# Varying a minibinder against calmodulin

Target, calmodulin: MEQPPAPKLTDEQVEEFREAFSLFDKNGDGVISSKELGIVMRSLGQNPTEAELQDMINEVDFDGNGTIDFQEFLIMMARQIKNPLDEELELRESFKVFDKNGDGFINATELRHVMTTLGEKLTEEEVIEMIREADIDGDGKVNYEEFVKMMMSK

Starting binder: PPPSLRERAFMKFLYKSTLRRLERMGASREEVREYRRAAERAMRRGDGEEVVRLYRRVVRRYQ

Here is the predicted structure of the unmutated complex.
Amino acid sequence: MEQPPAPKLTDEQVEEFREAFSLFDKNGDGVISSKELGIVMRSLGQNPTEAELQDMINEVDFDGNGTIDFQEFLIMMARQIKNPLDEELELRESFKVFDKNGDGFINATELRHVMTTLGEKLTEEEVIEMIREADIDGDGKVNYEEFVKMMMSK
Amino acid sequence: PPPSLRERAFMKFLYKSTLRRLERMGASREEVREYRRAAERAMRRGDGEEVVRLYRRVVRRYQ
């Protein structure tokens, strides 16, 4: 199967990735250890599997020195962002997080419960408004299809 | 520490909800782009408080 071409990263993405990379580039020599790759990627919102991490390391660390420079890191990030299978798995898991009772819908009560981990509570009205923006058929809740359509939209 | 699956799911849902509200309320392309940039940056950093602040700013403007 042909590997898709790496997507072009925006200048803003590159700068954010540079900031994260810099935090782990402790001596300022422009590299991080391969052991730190997973930590850096997860700090940037990616969730690579251990097998994916090992594959990425094997593709760029050919000299065997256990380090990854910023350009290599950018290539890895670009590939991870564009992996649609990982996105689908994350979406299915995300829906299960919201759909606590397993009935195939997300309602305001379930959504508010998830929010307790963010440190700021949205009001009931704010949560109802979030549901309303996703609720295509107007029934006051969000089914899996609506959730996926919303989360995958541009 | 990196955000949990739960935190990422919530931030993304809030982000998409806010984008739909901006589009429904006729926000300019520049305002949508500015919100998108700020929110995506906050989500990449795992900064859920900033995502909530950005949402509330939009809500106040487009009630």

All structures and outcomes here were computed rather than measured, with each effect judged by comparing one predicted interface with another.

## The helix 1 face and the helices beside it

The first candidate, R6L/Y55F, ranked about the same as the starting binder, which remained the incumbent, the best design so far. In binder helix 1, L6 touched target V114 and L118, whereas R6 had rested on target V97. In helix 3, F55 lacked the tyrosine hydroxyl and lost the hydrogen bond to the backbone of target E126. Its ring stayed against that residue and exchanged target L122 for M130.

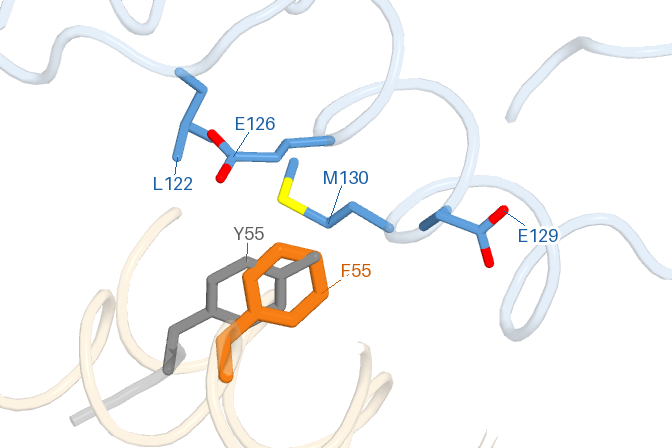
Y55F is shown with target L122, E126, E129 and M130, with the old side chain gray, the new one orange and the target's residues blue. Dashes in these pictures mark polar contacts in a single prediction; the text counts only contacts that most of the models share.

R24K/R44V/E49R ranked worse. Binder R24 had formed a salt bridge with target E133, E49 had grazed target L118 and E120, and R44 had no steady partner. The candidate could not be placed reliably on the target, so its contacts offered no explanation.

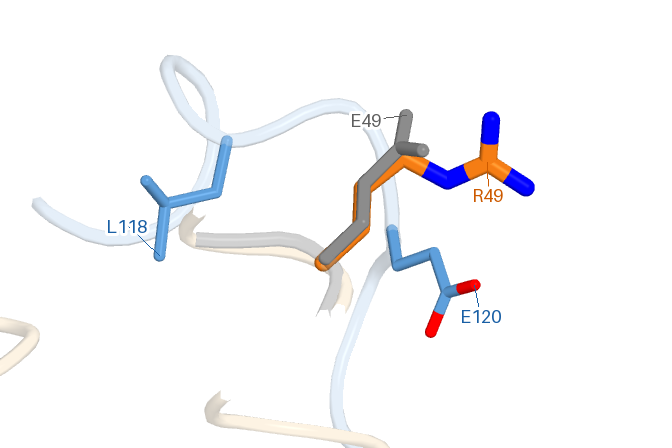
E49R is shown near target L118 and E120, with the candidate laid onto the incumbent's pose.

S17R/E49Q ranked far worse, and its position on the target was also uncertain. The binder's small S17 had sat against target M130, where a long, charged arginine may have lacked room. That inference could not be separated from the effect of neutralizing binder E49.

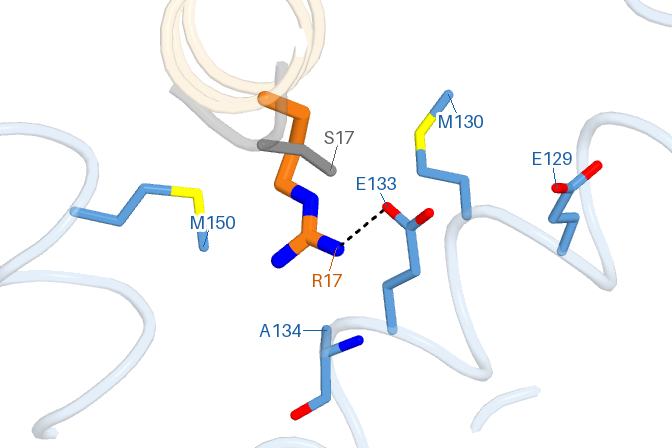
S17R is shown with target E129, M130, E133, A134 and M150.

R37A left the ranking essentially unchanged and was not kept. Neither arginine nor alanine at this helix 2 position made steady contact with the target, although binder L5 lost its contact with target E93.

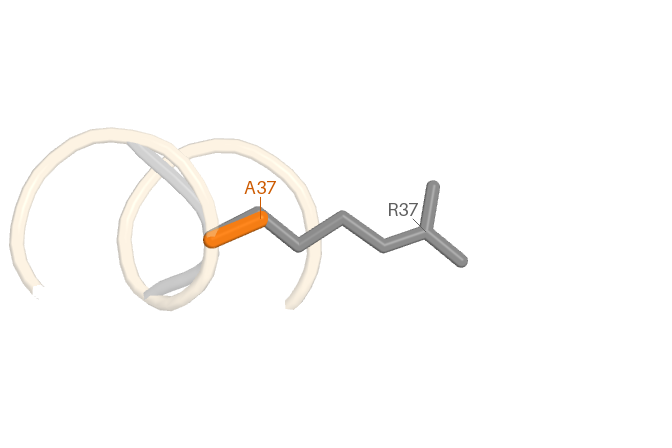
R37A is shown with the old binder laid onto the new pose and no target residue close enough to draw.

With F10L/K16V/V52K, the design ranked worse. Binder F10 had lain among target M115, L118, L122 and M130, and V52 against target L122. Binder K16 had touched target M150 and M151 while hydrogen bonding to the S153 backbone. Shrinking two well-connected side chains and placing a charge beside a leucine could each have hurt, but no dependable pose emerged to distinguish them.

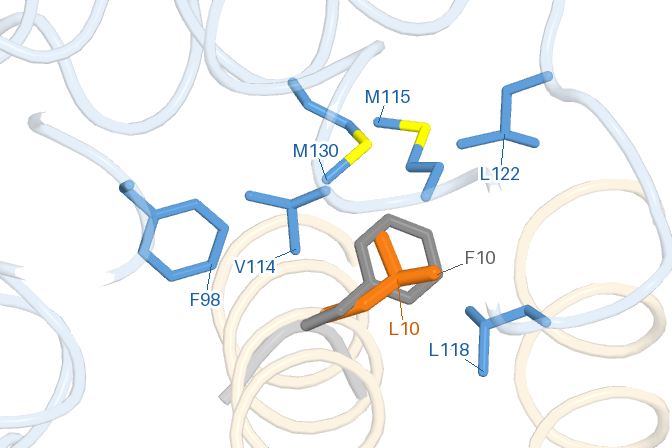
F10L is laid onto the incumbent's pose among target F98, V114, M115, L118, L122 and M130.

## Charged positions along helix 1

R6E/R37K ranked better and became the incumbent. Binder E6 kept the contact with target V97, K37 had no steady partner, and F10 gained a contact with target E120. An acidic side chain may have suited nearby target K100 better than arginine did, though neither substitution was tested alone.

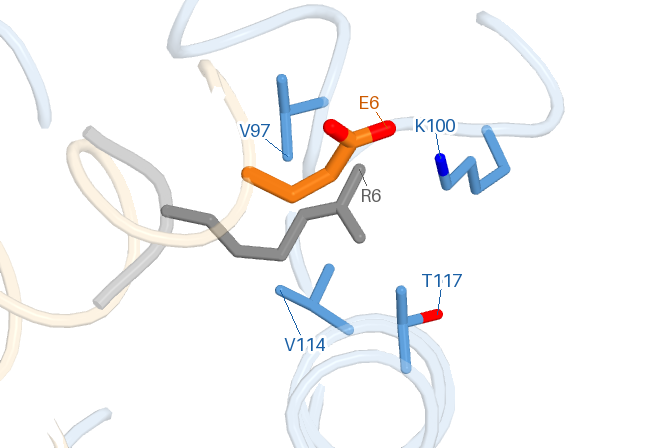
R6E is shown with target V97, K100, V114 and T117.

K12F ranked worse than this new incumbent. Binder K12 had leaned on target M151. Aromatic rings often pair well with methionine, yet this candidate had no reliable placement, perhaps because a rigid ring fitted less easily than a flexible lysine.

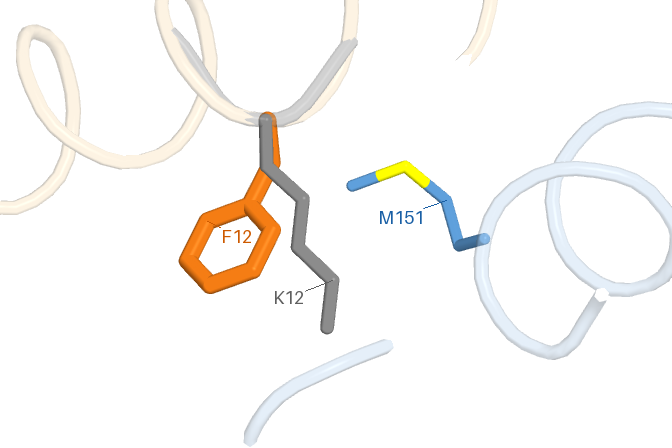
K12F is laid onto the incumbent's pose beside target M151.

R21K/R45F came out about level with the incumbent and was set aside. Binder K21 preserved the salt bridge to target E129 and touched E133, suggesting that either positive side chain could serve. Binder R24 added a bridge to target E129, while position 45 in helix 2 still made no steady contact.

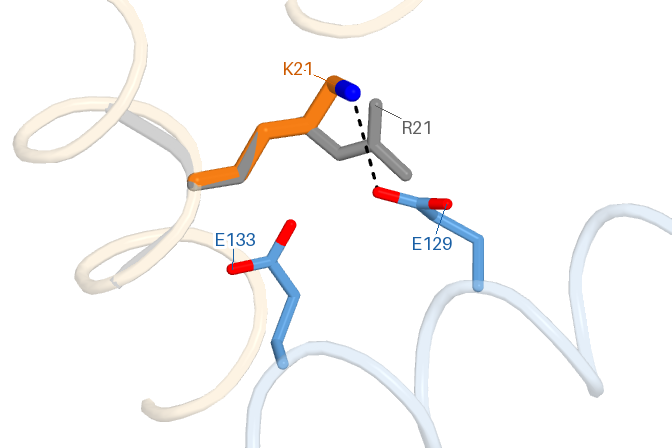
R21K is shown with target E129 and E133, with the old binder laid onto the new pose.

K12L/R24P ranked worse. Binder L12 kept target M151 and added L91, but P24 gave up the salt bridge to target E133. The pose shifted, separating binder F10 from target E120 and binder K16 from target M150, and breaking the hydrogen bond from binder R20 to the target E133 backbone. Proline lacks a backbone amide hydrogen and may have distorted helix 1, though the leucine could also have contributed.

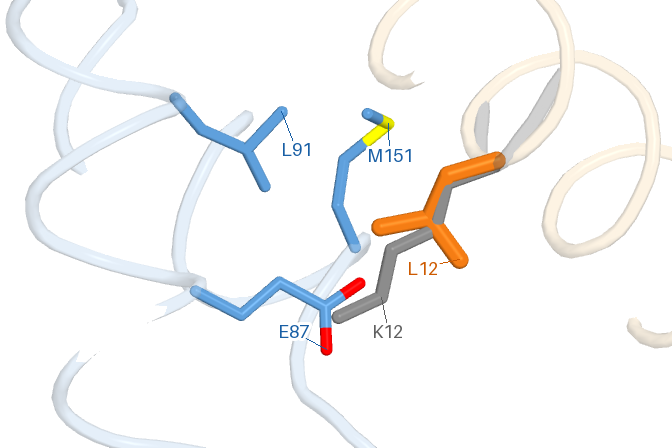
K12L is shown with target E87, L91 and M151, with the old binder laid onto the new pose.

## Helix 3 and the target around E126

V59L ranked better and was carried forward. Binder V59 had made no steady contact, whereas leucine, one carbon longer, reached target E126. Binder Y55 also formed its hydrogen bond to that residue's backbone again, while F10 lost target L122. The extra reach probably helped, since even glutamate offers nonpolar surface along its stem.

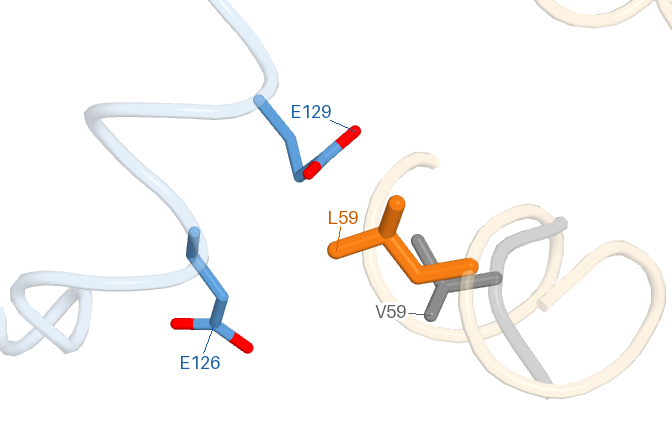
V59L is shown with target E126 and E129, with the old binder laid onto the new pose.

K12N/R56K ranked better in turn and replaced the incumbent. Like the arginine before it, binder K56 hydrogen bonded to the target K121 backbone and formed a salt bridge with E126, but it also lay against target L122 and E126. The shorter N12 only brushed target M151, and binder A9 gained target V97. Closer packing may have helped, but the credit could not be divided.

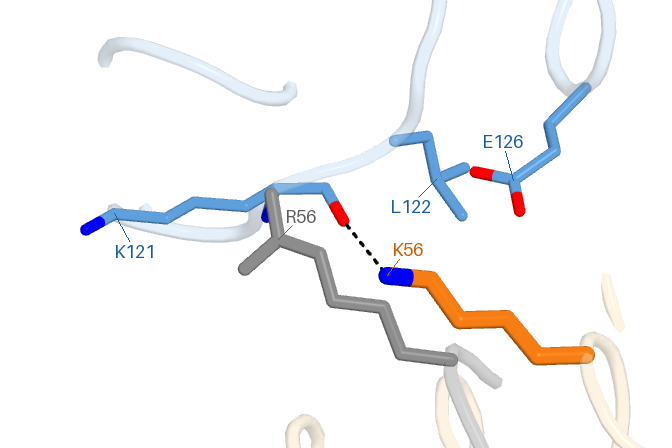
R56K is shown with target K121, L122 and E126.

## The methionine-rich surface and its acidic rim

L14A ranked better, so alanine was retained. Both side chains touched target M130, and the contacts did not explain the gain. Possibly the smaller residue, which also favors helices, let helix 1 settle more comfortably.

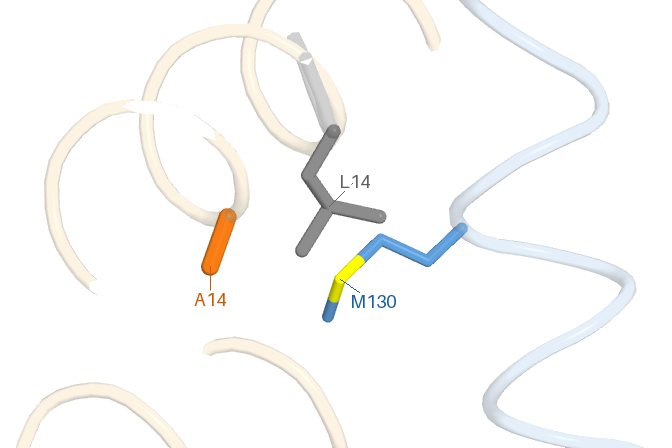
L14A is shown beside target M130.

A14F/K16L ranked far worse. Binder F14 reached target L122 as well as M130. Binder L16 kept target M151 and added L91, F95 and F147, but lost M150 and the hydrogen bond to the S153 backbone. The binder moved: L5 and N12 found new partners, while E7, A9 and F13 lost target L118, V97 and M150, respectively. The added hydrophobic contacts seemed to come at the expense of the overall fit.

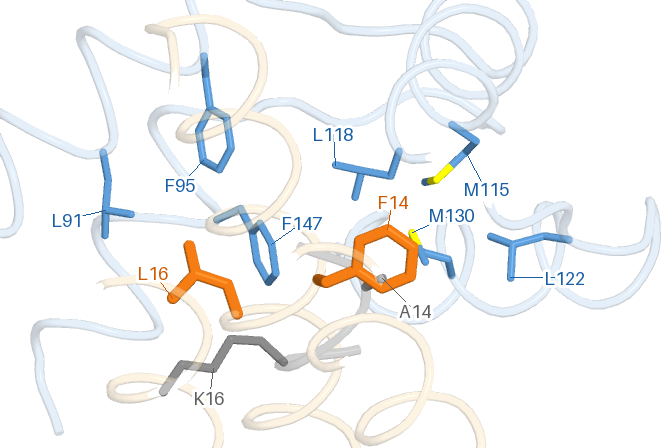
A14F/K16L is shown with target L91, F95, M115, L118, L122, M130 and F147.

R21Y/G48V/K56I ranked better and took over as incumbent. Binder Y21 lay against target E129 and E133, replacing the arginine's salt bridges. V48 rested on target E120, which glycine had scarcely reached, and I56 kept target L122 while giving up E126 and the K121 backbone hydrogen bond. Elsewhere, binder F13 gained target M151 and binder R24 bridged to target E129, while binder E7 and L59 lost target L118 and E129, respectively. Packing apparently made up for the lost polar bonds, though no substitution was isolated.

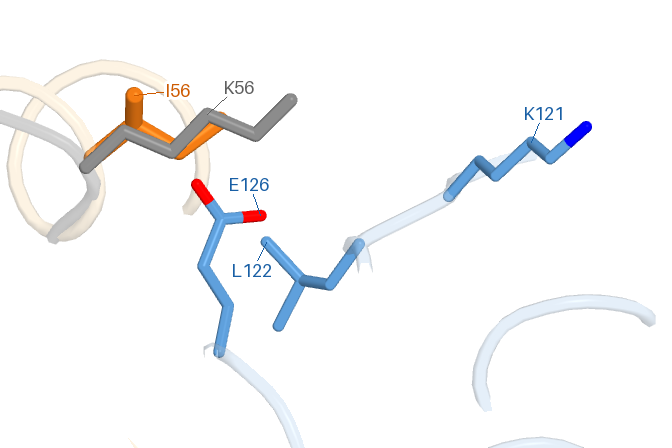
K56I is shown with target K121, L122 and E126.

Y21F made no appreciable difference to the ranking, and tyrosine stayed. Both rings contacted target E129 and E133, suggesting that the hydroxyl contributed little.

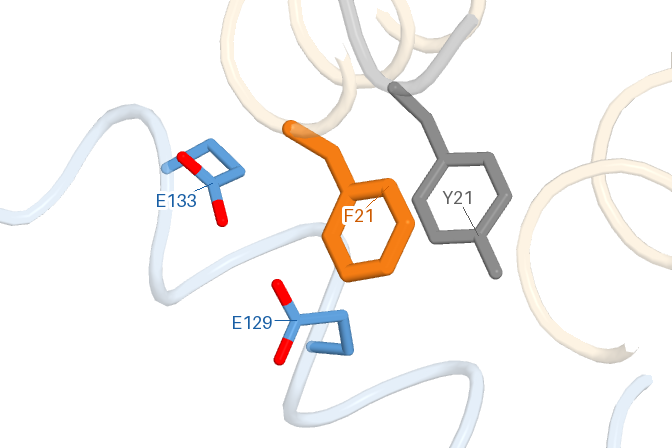
Y21F is shown with target E129 and E133.

K16W ranked far worse. Binder W16 touched target F147 and M151 but lost M150 and the hydrogen bond to the S153 backbone. As the pose shifted, binder L5 traded target E93 for S94, and binder E7 and N12 gained target L118 and L91. Binder A9 and F13 again lost target V97 and M150. This echo of A14F/K16L suggested that lysine's slender stem and polar tip helped hold helix 1 in position.

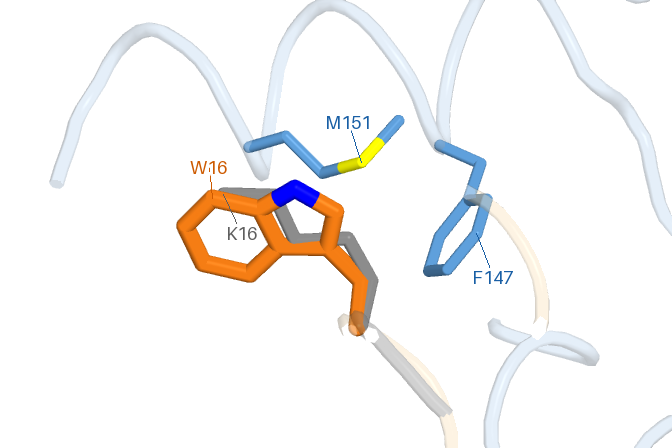
K16W is shown with target F147 and M151, with the old binder laid onto the new pose.

## The interface as a whole

The best design carried R6E/K12N/L14A/R21Y/R37K/G48V/R56I/V59L. It ranked far better than the start, and its interface was predicted with confidence.

Final binder: PPPSLEERAFMNFAYKSTLRYLERMGASREEVREYRKAAERAMRRGDVEEVVRLYIRVLRRYQ

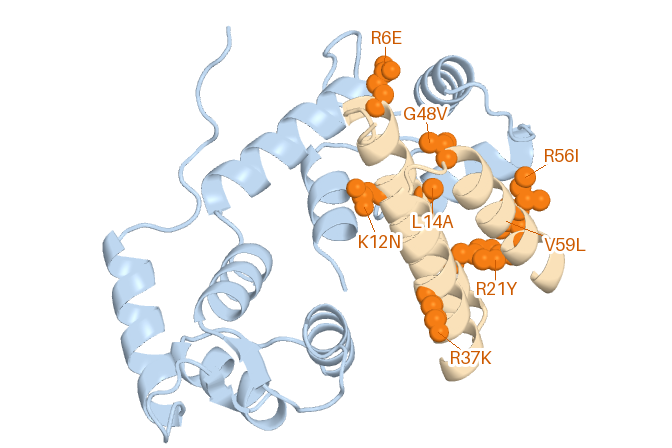
The whole final complex is shown with the target pale blue, the binder pale orange and the side chains that differ from the start as orange spheres.

The predictions favored a binder whose helix 1 set nonpolar side chains into calmodulin's hydrophobic surface. Binder L5 and A9 met target V97, F10 met target L111, M115, L118 and M130, and F13 spanned a patch that included target F98, M150 and M151. Nearby, they favored alanine at binder position 14, the small serine at 17, and lysine at 16 reaching the target S153 backbone.

At the rim, the preferred design paired binder E6 with target K100, R8 with target E90, and R24 with target E129 and E133, while R20 hydrogen bonded to the target E133 backbone. Tyrosine or phenylalanine served at binder position 21. Helix 3 supplied V48, Y55, I56 and L59 to cover target E120, L122 and E126.

The predictions argued against phenylalanine at binder position 12 and tryptophan at 16. Less certainly, because they came with other substitutions, they disfavored leucine at 10 or 16, phenylalanine at 14, arginine at 17 and proline at 24. Extra hydrophobic contacts were not rewarded in candidates whose pose shifted.